# Editing a nanobody against an Hpt domain

The starting design is a nanobody that sits against the helices of an Hpt domain-containing protein from a Flavobacteriales bacterium, using all three CDR loops and part of its framework. Every structure and binding outcome here is predicted by a model, not measured.

Target: MDNAFQQGPVMPVTDLSYLNDLSGGDPAFVVEMIDLFNDKIPEYLQQLENHMLKQDWQEVKALAHTIKPNIDYMGIDNLKEVVRRIEKLAGEETETEEIPALLSKMKEVCSEAIQELRVEADKLR

Starting nanobody: QVQLQESGGGLVQAGGSLRLSCAASEHNDDTYFLGWFRQAPGKEREFVAAIIVLEDFIYYADSVKGRFTISRDNAKRTQYLQMSSLKPEDTAVYYCAADLGGYSDNPSEPTVYWGQGTQVTVSS

Here is the predicted structure of the unmutated complex.
């Protein structure tokens, strides 16, 4: 199987149609929201992980809550349930052994989202 | 049922000032986004100014930087757009918008509420 992974279709993890509709197609608003996402999400994920490792579950809940609109506005459908699951489990302090795998998924998809959004923002500048 | 109500629009001469207000019918501590947009006749709606509440981050479109100021008074559930040094090209219907952090345990699209608009007319 020669380089099939390199030739496969690129499946975007983000969907900017909501932001485009909201802005009326004004690229300045879309770029600003993208720049804010790319600036803040890595910091929030690092803080979330730090609190998870200390088992500070109410802080994990608070960070998941903060991340949630970022996921929704960028149309990251793969993470909408994931971020809400983290928020719920941390808030209830139940089944918290699931949270490391959910956070790993968040980090993976957000890394892809940041790269996608960087390209999209560059096109709009 | 959330409603947003703009006020403060009107006719003003170029170089003048207006202050727009937007009151929300319900209090919400979970607010994510407050913003102002405008639409001139025959044009698309365009972004004017926004507050991303959790980040205390304020953004202005280039066309209004240094002339417009967005602010909020959470106790009154009101956001404001102070407009100074107005130009004829600022003539538009101005809409306030807010994402008040709607609640759902299930995935959903963001819920943004819009006001009905207030006319601002800047004469030469």
């Amino acid at each position: 199987m020669d380089n099939a992974f390199q030739q496969g279709p690129v499946m975007p993890v983000t969907d900017l149609s909501y932001l485009n509709d909201l802005s009326g197609g004004d690229p300045a608003f879309v770029v600003e929201m993208i720049d804010l996402f790319n600036d803040k999400i890595p910091e929030y994920l690092q803080q979330l992980e730090n609190h998870m490792l200390k088992q500070d579950w109410q802080e994990v809940k608070a960070l998941a809550h903060t991340i949630k609109p970022n996921i929704d506005y960028m149309g990251i459908d793969n993470l909408k349930e994931v971020v809400r699951r983290i928020e719920k489990l941390a808030g209830e302090e139940t089944e918290t052994e699931e949270i490391p795998a959910l956070l790993s998924k968040m980090k993976e998809v957000c890394s892809e989202a940041i790269q996608e959004l960087r390209v999209e923002a560059d096109k709009l500048r | 049922q959330v409603q947003l109500q703009e006020s403060g629009g009107g006719l003003v001469q170029a170089g003048g000032s207006l202050r727009l207000s937007c009151a929300a019918s319900e209090h919400n501590d979970d607010t994510y986004f407050l913003g102002w947009f405008r639409q001139a006749p025959g044009k698309e709606r365009e972004f004017v100014a926004a507050i991303i509440v959790l980040e205390d981050f304020i953004y202005y479109a280039d066309s209004v930087k240094g002339r417009f100021t967005i602010s909020r008074d959470n106790a009154k559930r009101t956001q404001y757009l102070q407009m100074s040094s107005l130009k004829p090209e600022d003539t538009a219907v101005y809409y306030c918008a807010a994402d008040l952090g709607g609640y759902s345990d299930n995935p959903s699209e963001p819920t943004v509420y819009w006001g009905q608009g207030t006319q601002v007319t800047v004469s030469s």

Numbering is sequential along each chain, not an antibody scheme. The binder's Tyr32 rests on target Pro69 and Tyr73, while its Phe33 and Phe47 meet target Phe29. Binder Phe37, Val112 and Trp114 gather around target Leu22. Among the polar links, binder Asp99 hydrogen-bonds to target Tyr73, and binder Glu55 forms a salt bridge with target Lys40.

## Trial 1: N106D

Q: What does N106D, which adds a negative charge to CDR3, do?

A: Predicted affinity is about the same, so the starting design remains the template, the best design so far. Both residues hydrogen-bond to target Arg84 through the backbone, which may explain why the side chain matters little.

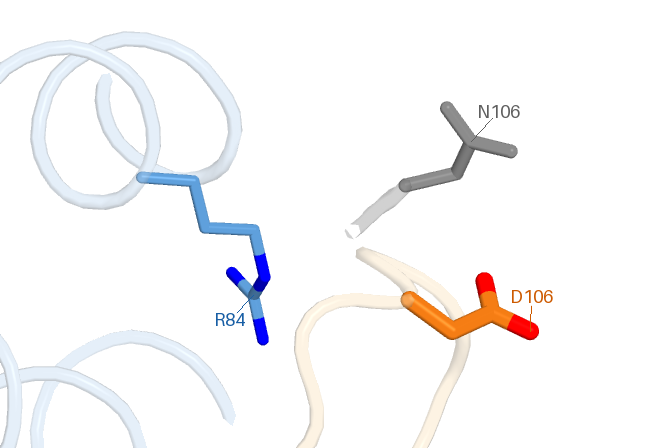
N106D beside target Arg84, with the old side chain gray, the new one orange and the target blue. The close-ups each come from a single predicted structure, whose polar contacts are dashed; the text follows the consensus of the predictions, so the two can differ.

## Trial 2: E55D and V112I

Q: What happens with E55D in CDR2 and V112I in CDR3?

A: The modelled interaction gets weaker, and both edits are dropped. The shorter Asp55 keeps the hydrogen bond to target Tyr44 but loses the packing on Leu36 and Lys40, along with the salt bridge. Ile112 touches target Leu22 as valine did. Lost reach is a plausible cause, though neither edit is tested alone.

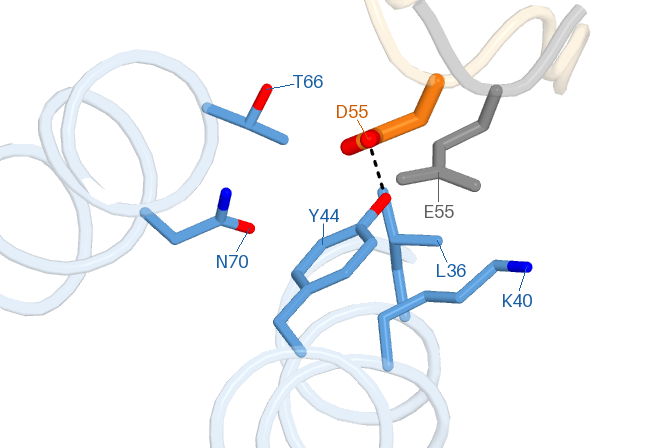
E55D with target Leu36, Lys40 and Tyr44.

## Trial 3: Y32M

Q: How does Y32M, trading a CDR1 ring for a flexible chain, fare?

A: Predicted affinity is much lower, so tyrosine stays. Met32 holds on to target Pro69 but not Tyr73, and backbone hydrogen bonds to target Tyr18, Leu22 and Asp26 vanish elsewhere. The tyrosine may help seat the whole nanobody.

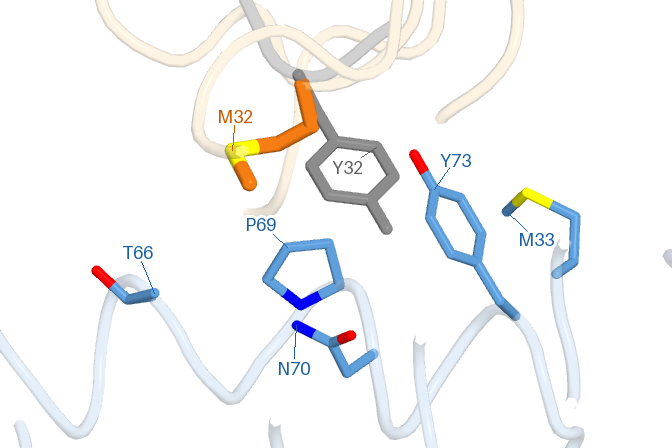
Y32M with target Met33, Pro69 and Tyr73.

## Trial 4: F57N and S104W

Q: What comes of pairing F57N in CDR2 with S104W in CDR3?

A: The pair weakens the modelled interaction and is discarded. Binder position 57 only grazes the target before and after. Trp104 lies against target Lys68, Lys80 and Arg84 and adds a backbone hydrogen bond to Arg84, which serine hardly reached. These added contacts do not explain the loss.

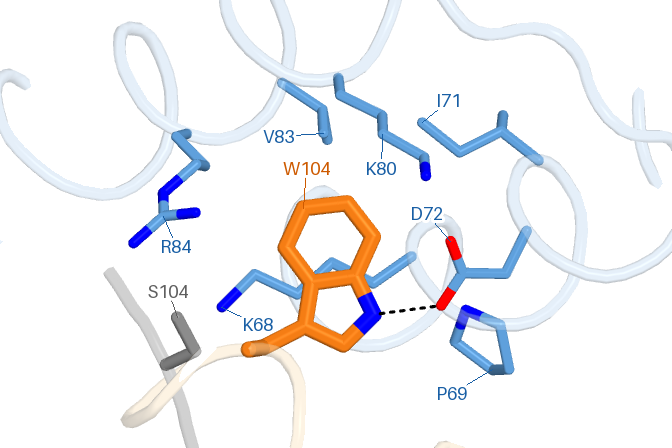
S104W with target Lys68, Lys80 and Arg84.

## Trial 5: N28T and G101M

Q: How do N28T in CDR1 and G101M in CDR3 change things?

A: Predicted affinity is higher, and this design becomes the template. Neither position has a lasting target contact, before or after. Elsewhere, binder Tyr103 gains packing on target His65, and binder Glu55 loses its salt bridge. Replacing a flexible glycine might reshape CDR3, but neither edit can take the credit alone.

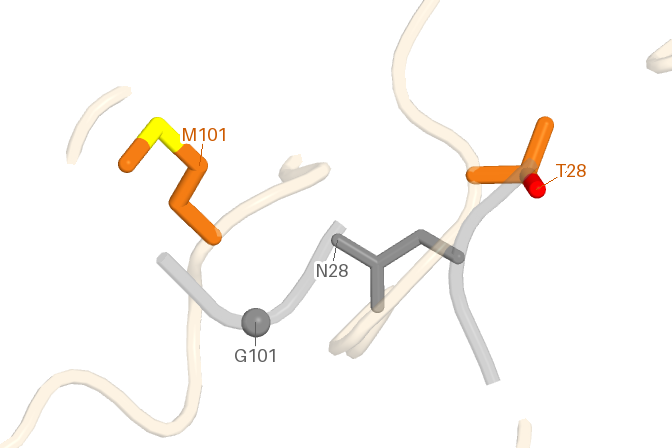
G101M and N28T, with no target residue near enough to draw.

## Trial 6: Y103D

Q: What follows when Y103D swaps a CDR3 ring for an acid?

A: The modelled interaction gets weaker, leaving the template unchanged. Tyr103 lies on target His65 and Pro69, with a backbone hydrogen bond to Lys68. Asp103 keeps none of this, although binder Ser104 now bonds to that lysine. A small charged group probably covers this patch poorly.

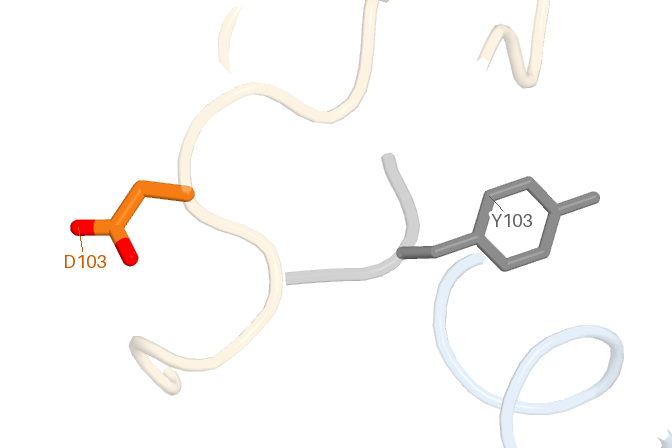
Y103D, with the old binder overlaid on the new pose and no target residue near enough to draw.

## Trial 7: Y32H and G102H

Q: What do two histidines, Y32H in CDR1 and G102H in CDR3, bring?

A: Predicted affinity falls sharply, and neither is kept. His32 still meets target Pro69 and Tyr73 but misses Met33, which tyrosine reaches in this template. His102 loses glycine's faint touch on target Pro69 and Asp72. A smaller, more polar ring at 32 may fit poorly, though the other edit could contribute.

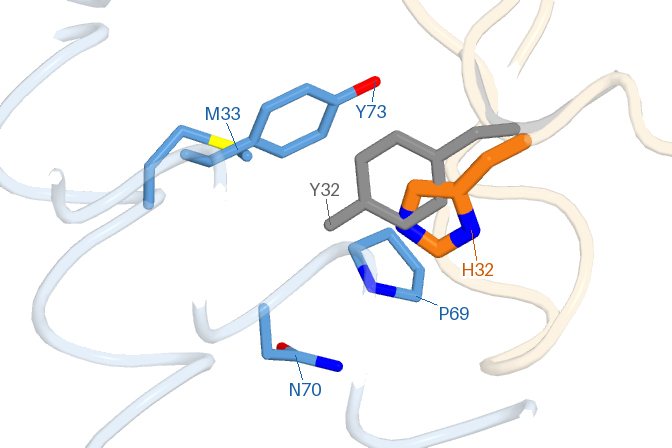
Y32H with target Met33, Pro69 and Tyr73.

## Trial 8: P107L

Q: How does the design respond to P107L in CDR3?

A: Its modelled interaction is weaker, so proline stays. Packing shifts from target Lys80 and Arg84 to Glu81 and Arg84, and binder Tyr32 loses target Met33. Proline's rigid backbone may help position the loop.

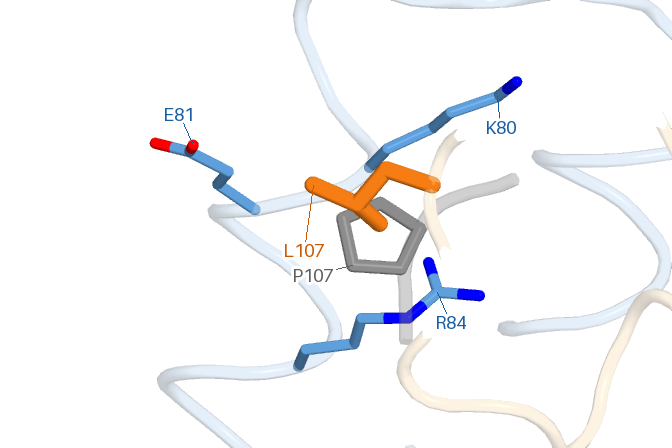
P107L with target Lys80, Glu81 and Arg84.

## Trial 9: F33P and S104F

Q: What about F33P in CDR1 together with S104F in CDR3?

A: Predicted affinity is far lower, and the template stands. There, Phe33 presses on target Phe29 and Ser104 makes a backbone hydrogen bond to target Arg84. The edited binder cannot be placed reliably, so its contacts are unknown. Proline removes an aromatic ring and might distort CDR1, but its effect is not isolated.

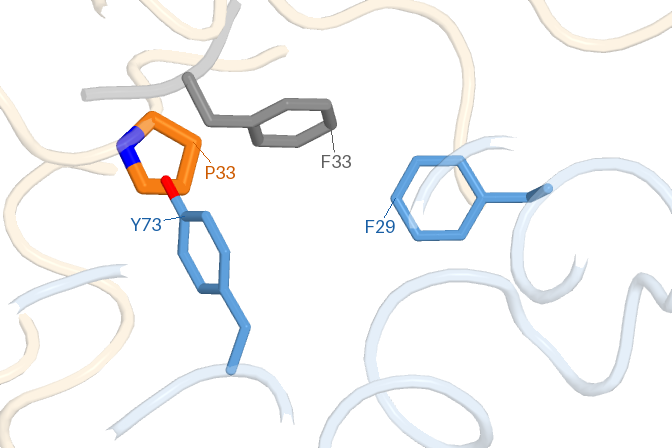
F33P with target Phe29 and Tyr73.

## Trial 10: G102Y and Y103L

Q: What if G102Y and Y103L move the CDR3 tyrosine back one position?

A: The modelled interaction is essentially unchanged, and the edits are not adopted. Tyr102 only brushes target Lys68 and Asp72, while Leu103 gives up the contacts with target His65, Lys68 and Pro69. Binder Glu55 gains a hydrogen bond to target Asn70, but other packing is lost. The contacts do not clearly explain the even result.

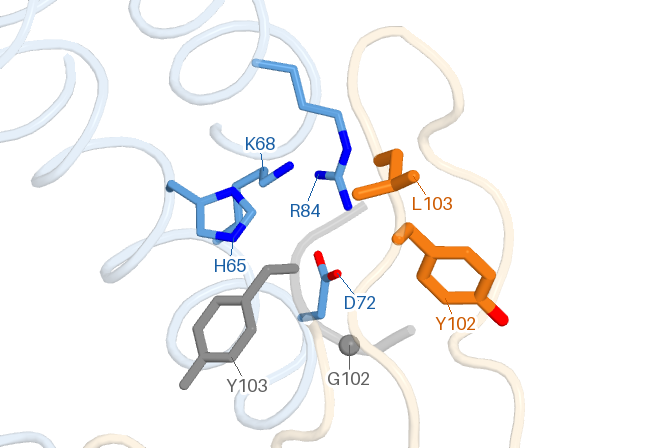
G102Y and Y103L with target His65, Lys68, Asp72 and Arg84, the old binder overlaid on the new pose.

## Trial 11: Y59N

Q: What does shrinking a CDR2 side chain with Y59N do?

A: It lowers predicted affinity greatly and is dropped. Asn59 still touches target Glu32 and even adds a hydrogen bond to it, while binder Tyr32 loses target Met33. The contacts hardly account for so large a fall, though a small amide may be a poor substitute for a broad ring.

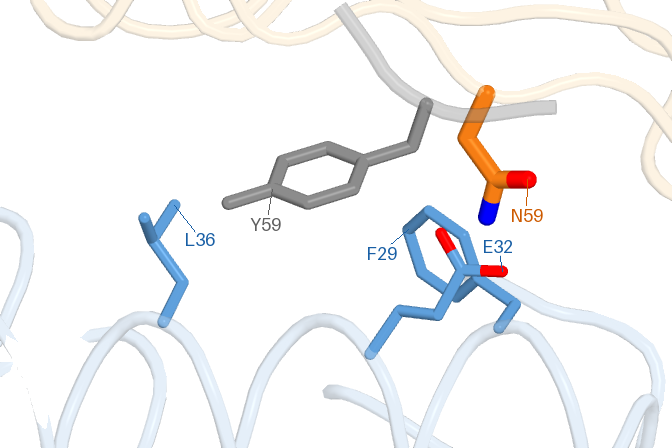
Y59N with target Phe29, Glu32 and Leu36.

## Trial 12: F57Q and Y103I

Q: Where do F57Q in CDR2 and Y103I in CDR3 lead?

A: To a weaker modelled interaction, so the template holds. Phe57 rests on target Leu36 and Tyr103 on target His65 and Pro69, whereas neither replacement settles against the target. Binder Met101 moves onto the latter patch, apparently without making up for the lost rings.

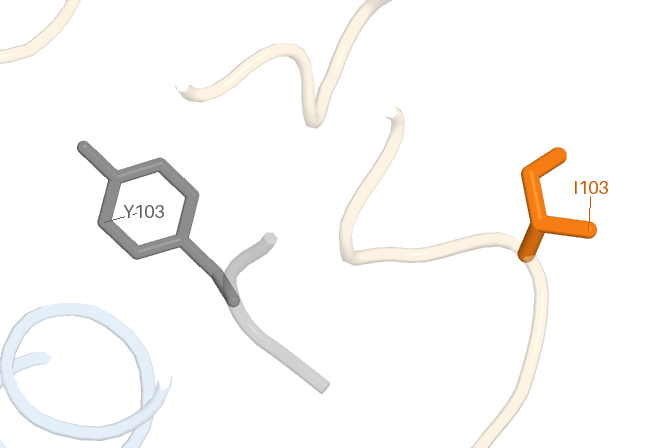
Y103I, with the old binder overlaid on the new pose and no target residue within drawing range.

## Trial 13: Y32M and A50V

Q: How does Y32M behave alongside A50V in CDR2?

A: Predicted affinity is again much lower, and both edits are set aside. Val50, like alanine, only skims target Phe29. Met32 keeps target Pro69 and Tyr73 but loses Met33, and binder Phe33 shifts from target Phe29 to Tyr73. Merely touching that tyrosine from position 32 seems insufficient.

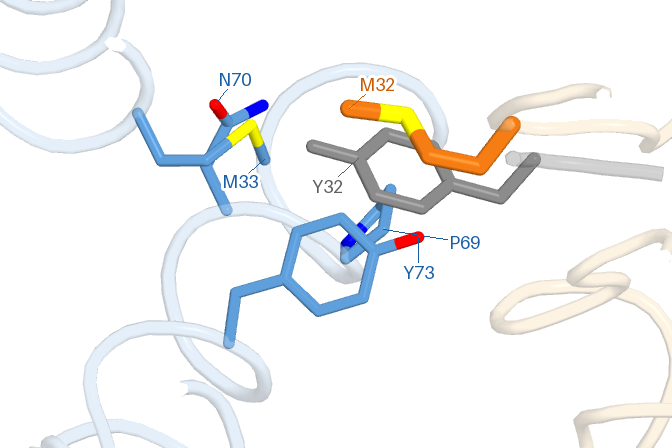
Y32M with target Met33, Pro69, Asn70 and Tyr73.

## Trial 14: L54D

Q: What happens when L54D puts an acid in place of a CDR2 leucine?

A: The modelled interaction gets stronger, making this the new template. Leu54 leans on target Thr66, whereas Asp54 has no stable target partner. Binder Pro107 and Pro110 also lose packing, so these contact changes do not explain the gain. Aspartate may simply suit a partly exposed position better.

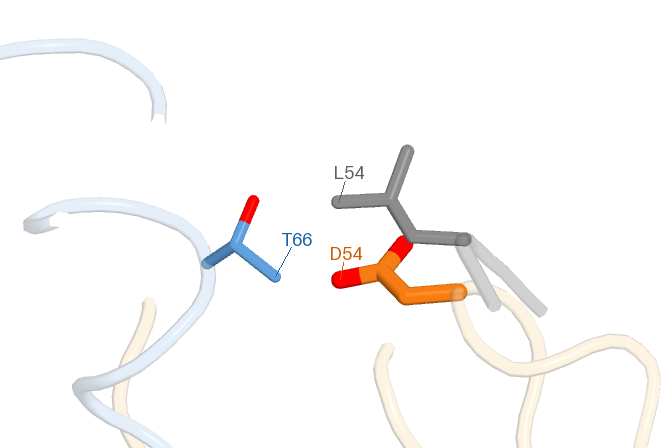
L54D with target Thr66.

## Trial 15: M101P and Y103S

Q: What is the effect of M101P and Y103S, both in CDR3?

A: Predicted affinity drops steeply, and the pair is rejected. In this template, Met101 nestles against target Tyr18, Asp72 and Tyr73, while proline scarcely reaches Asp72 and Arg84. Ser103 trades packing on target His65 and Pro69 for a backbone hydrogen bond to Arg84. Removing both large side chains probably costs too much buried surface.

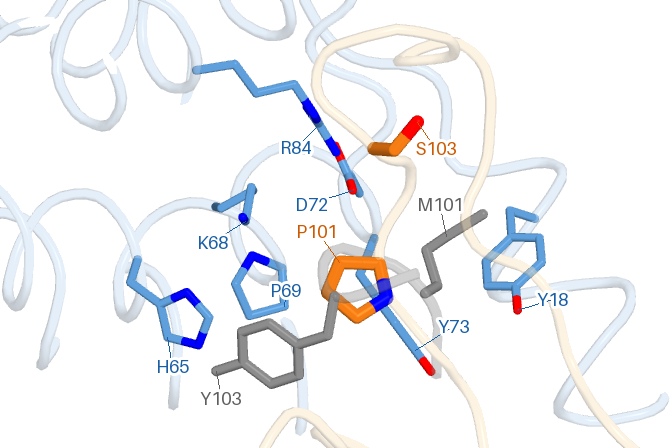
M101P and Y103S with target Tyr18, His65, Pro69, Asp72, Tyr73 and Arg84.

## What this target wants

The best design carries N28T, L54D and G101M. Its predicted affinity is much higher than the starting design's, and its interface is modelled with confidence.

Final nanobody: QVQLQESGGGLVQAGGSLRLSCAASEHTDDTYFLGWFRQAPGKEREFVAAIIVDEDFIYYADSVKGRFTISRDNAKRTQYLQMSSLKPEDTAVYYCAADLMGYSDNPSEPTVYWGQGTQVTVSS

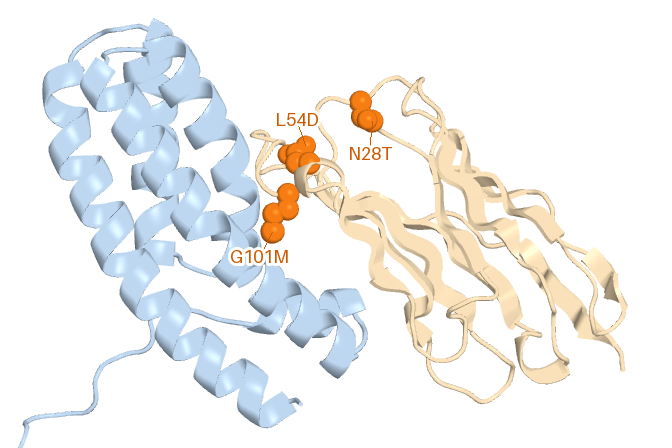
The final complex, target pale blue and binder pale orange, with the side chains changed by N28T, L54D and G101M as orange spheres.

The predictions favor broad aromatic and hydrophobic coverage of the target's helices. Single edits support binder Tyr32 on target Pro69 and Tyr73, binder Tyr59 on target Ala28, Phe29 and Glu32, and binder Tyr103 on target His65 and Pro69, although Y103L is tolerated alongside G102Y.

In the final model, binder Phe33, Phe37 and Phe47 cover the target's Leu22 and Phe29 patch, binder Ile52 and Phe57 meet target Leu36, and binder Met101 lies against target Tyr18 and Tyr73. Acidic side chains supply hydrogen bonds: binder Asp30 to target His65, Glu55 to target Tyr44, and Asp99 to target Tyr18 and Tyr73. None of these binder positions is tested alone.

The predictions also favor aspartate over leucine at binder position 54 and proline over leucine at 107. They argue against replacing the interface rings with smaller side chains, and against trusting added contacts alone: an extra hydrogen bond or a bulkier residue can come with a weaker modelled interaction.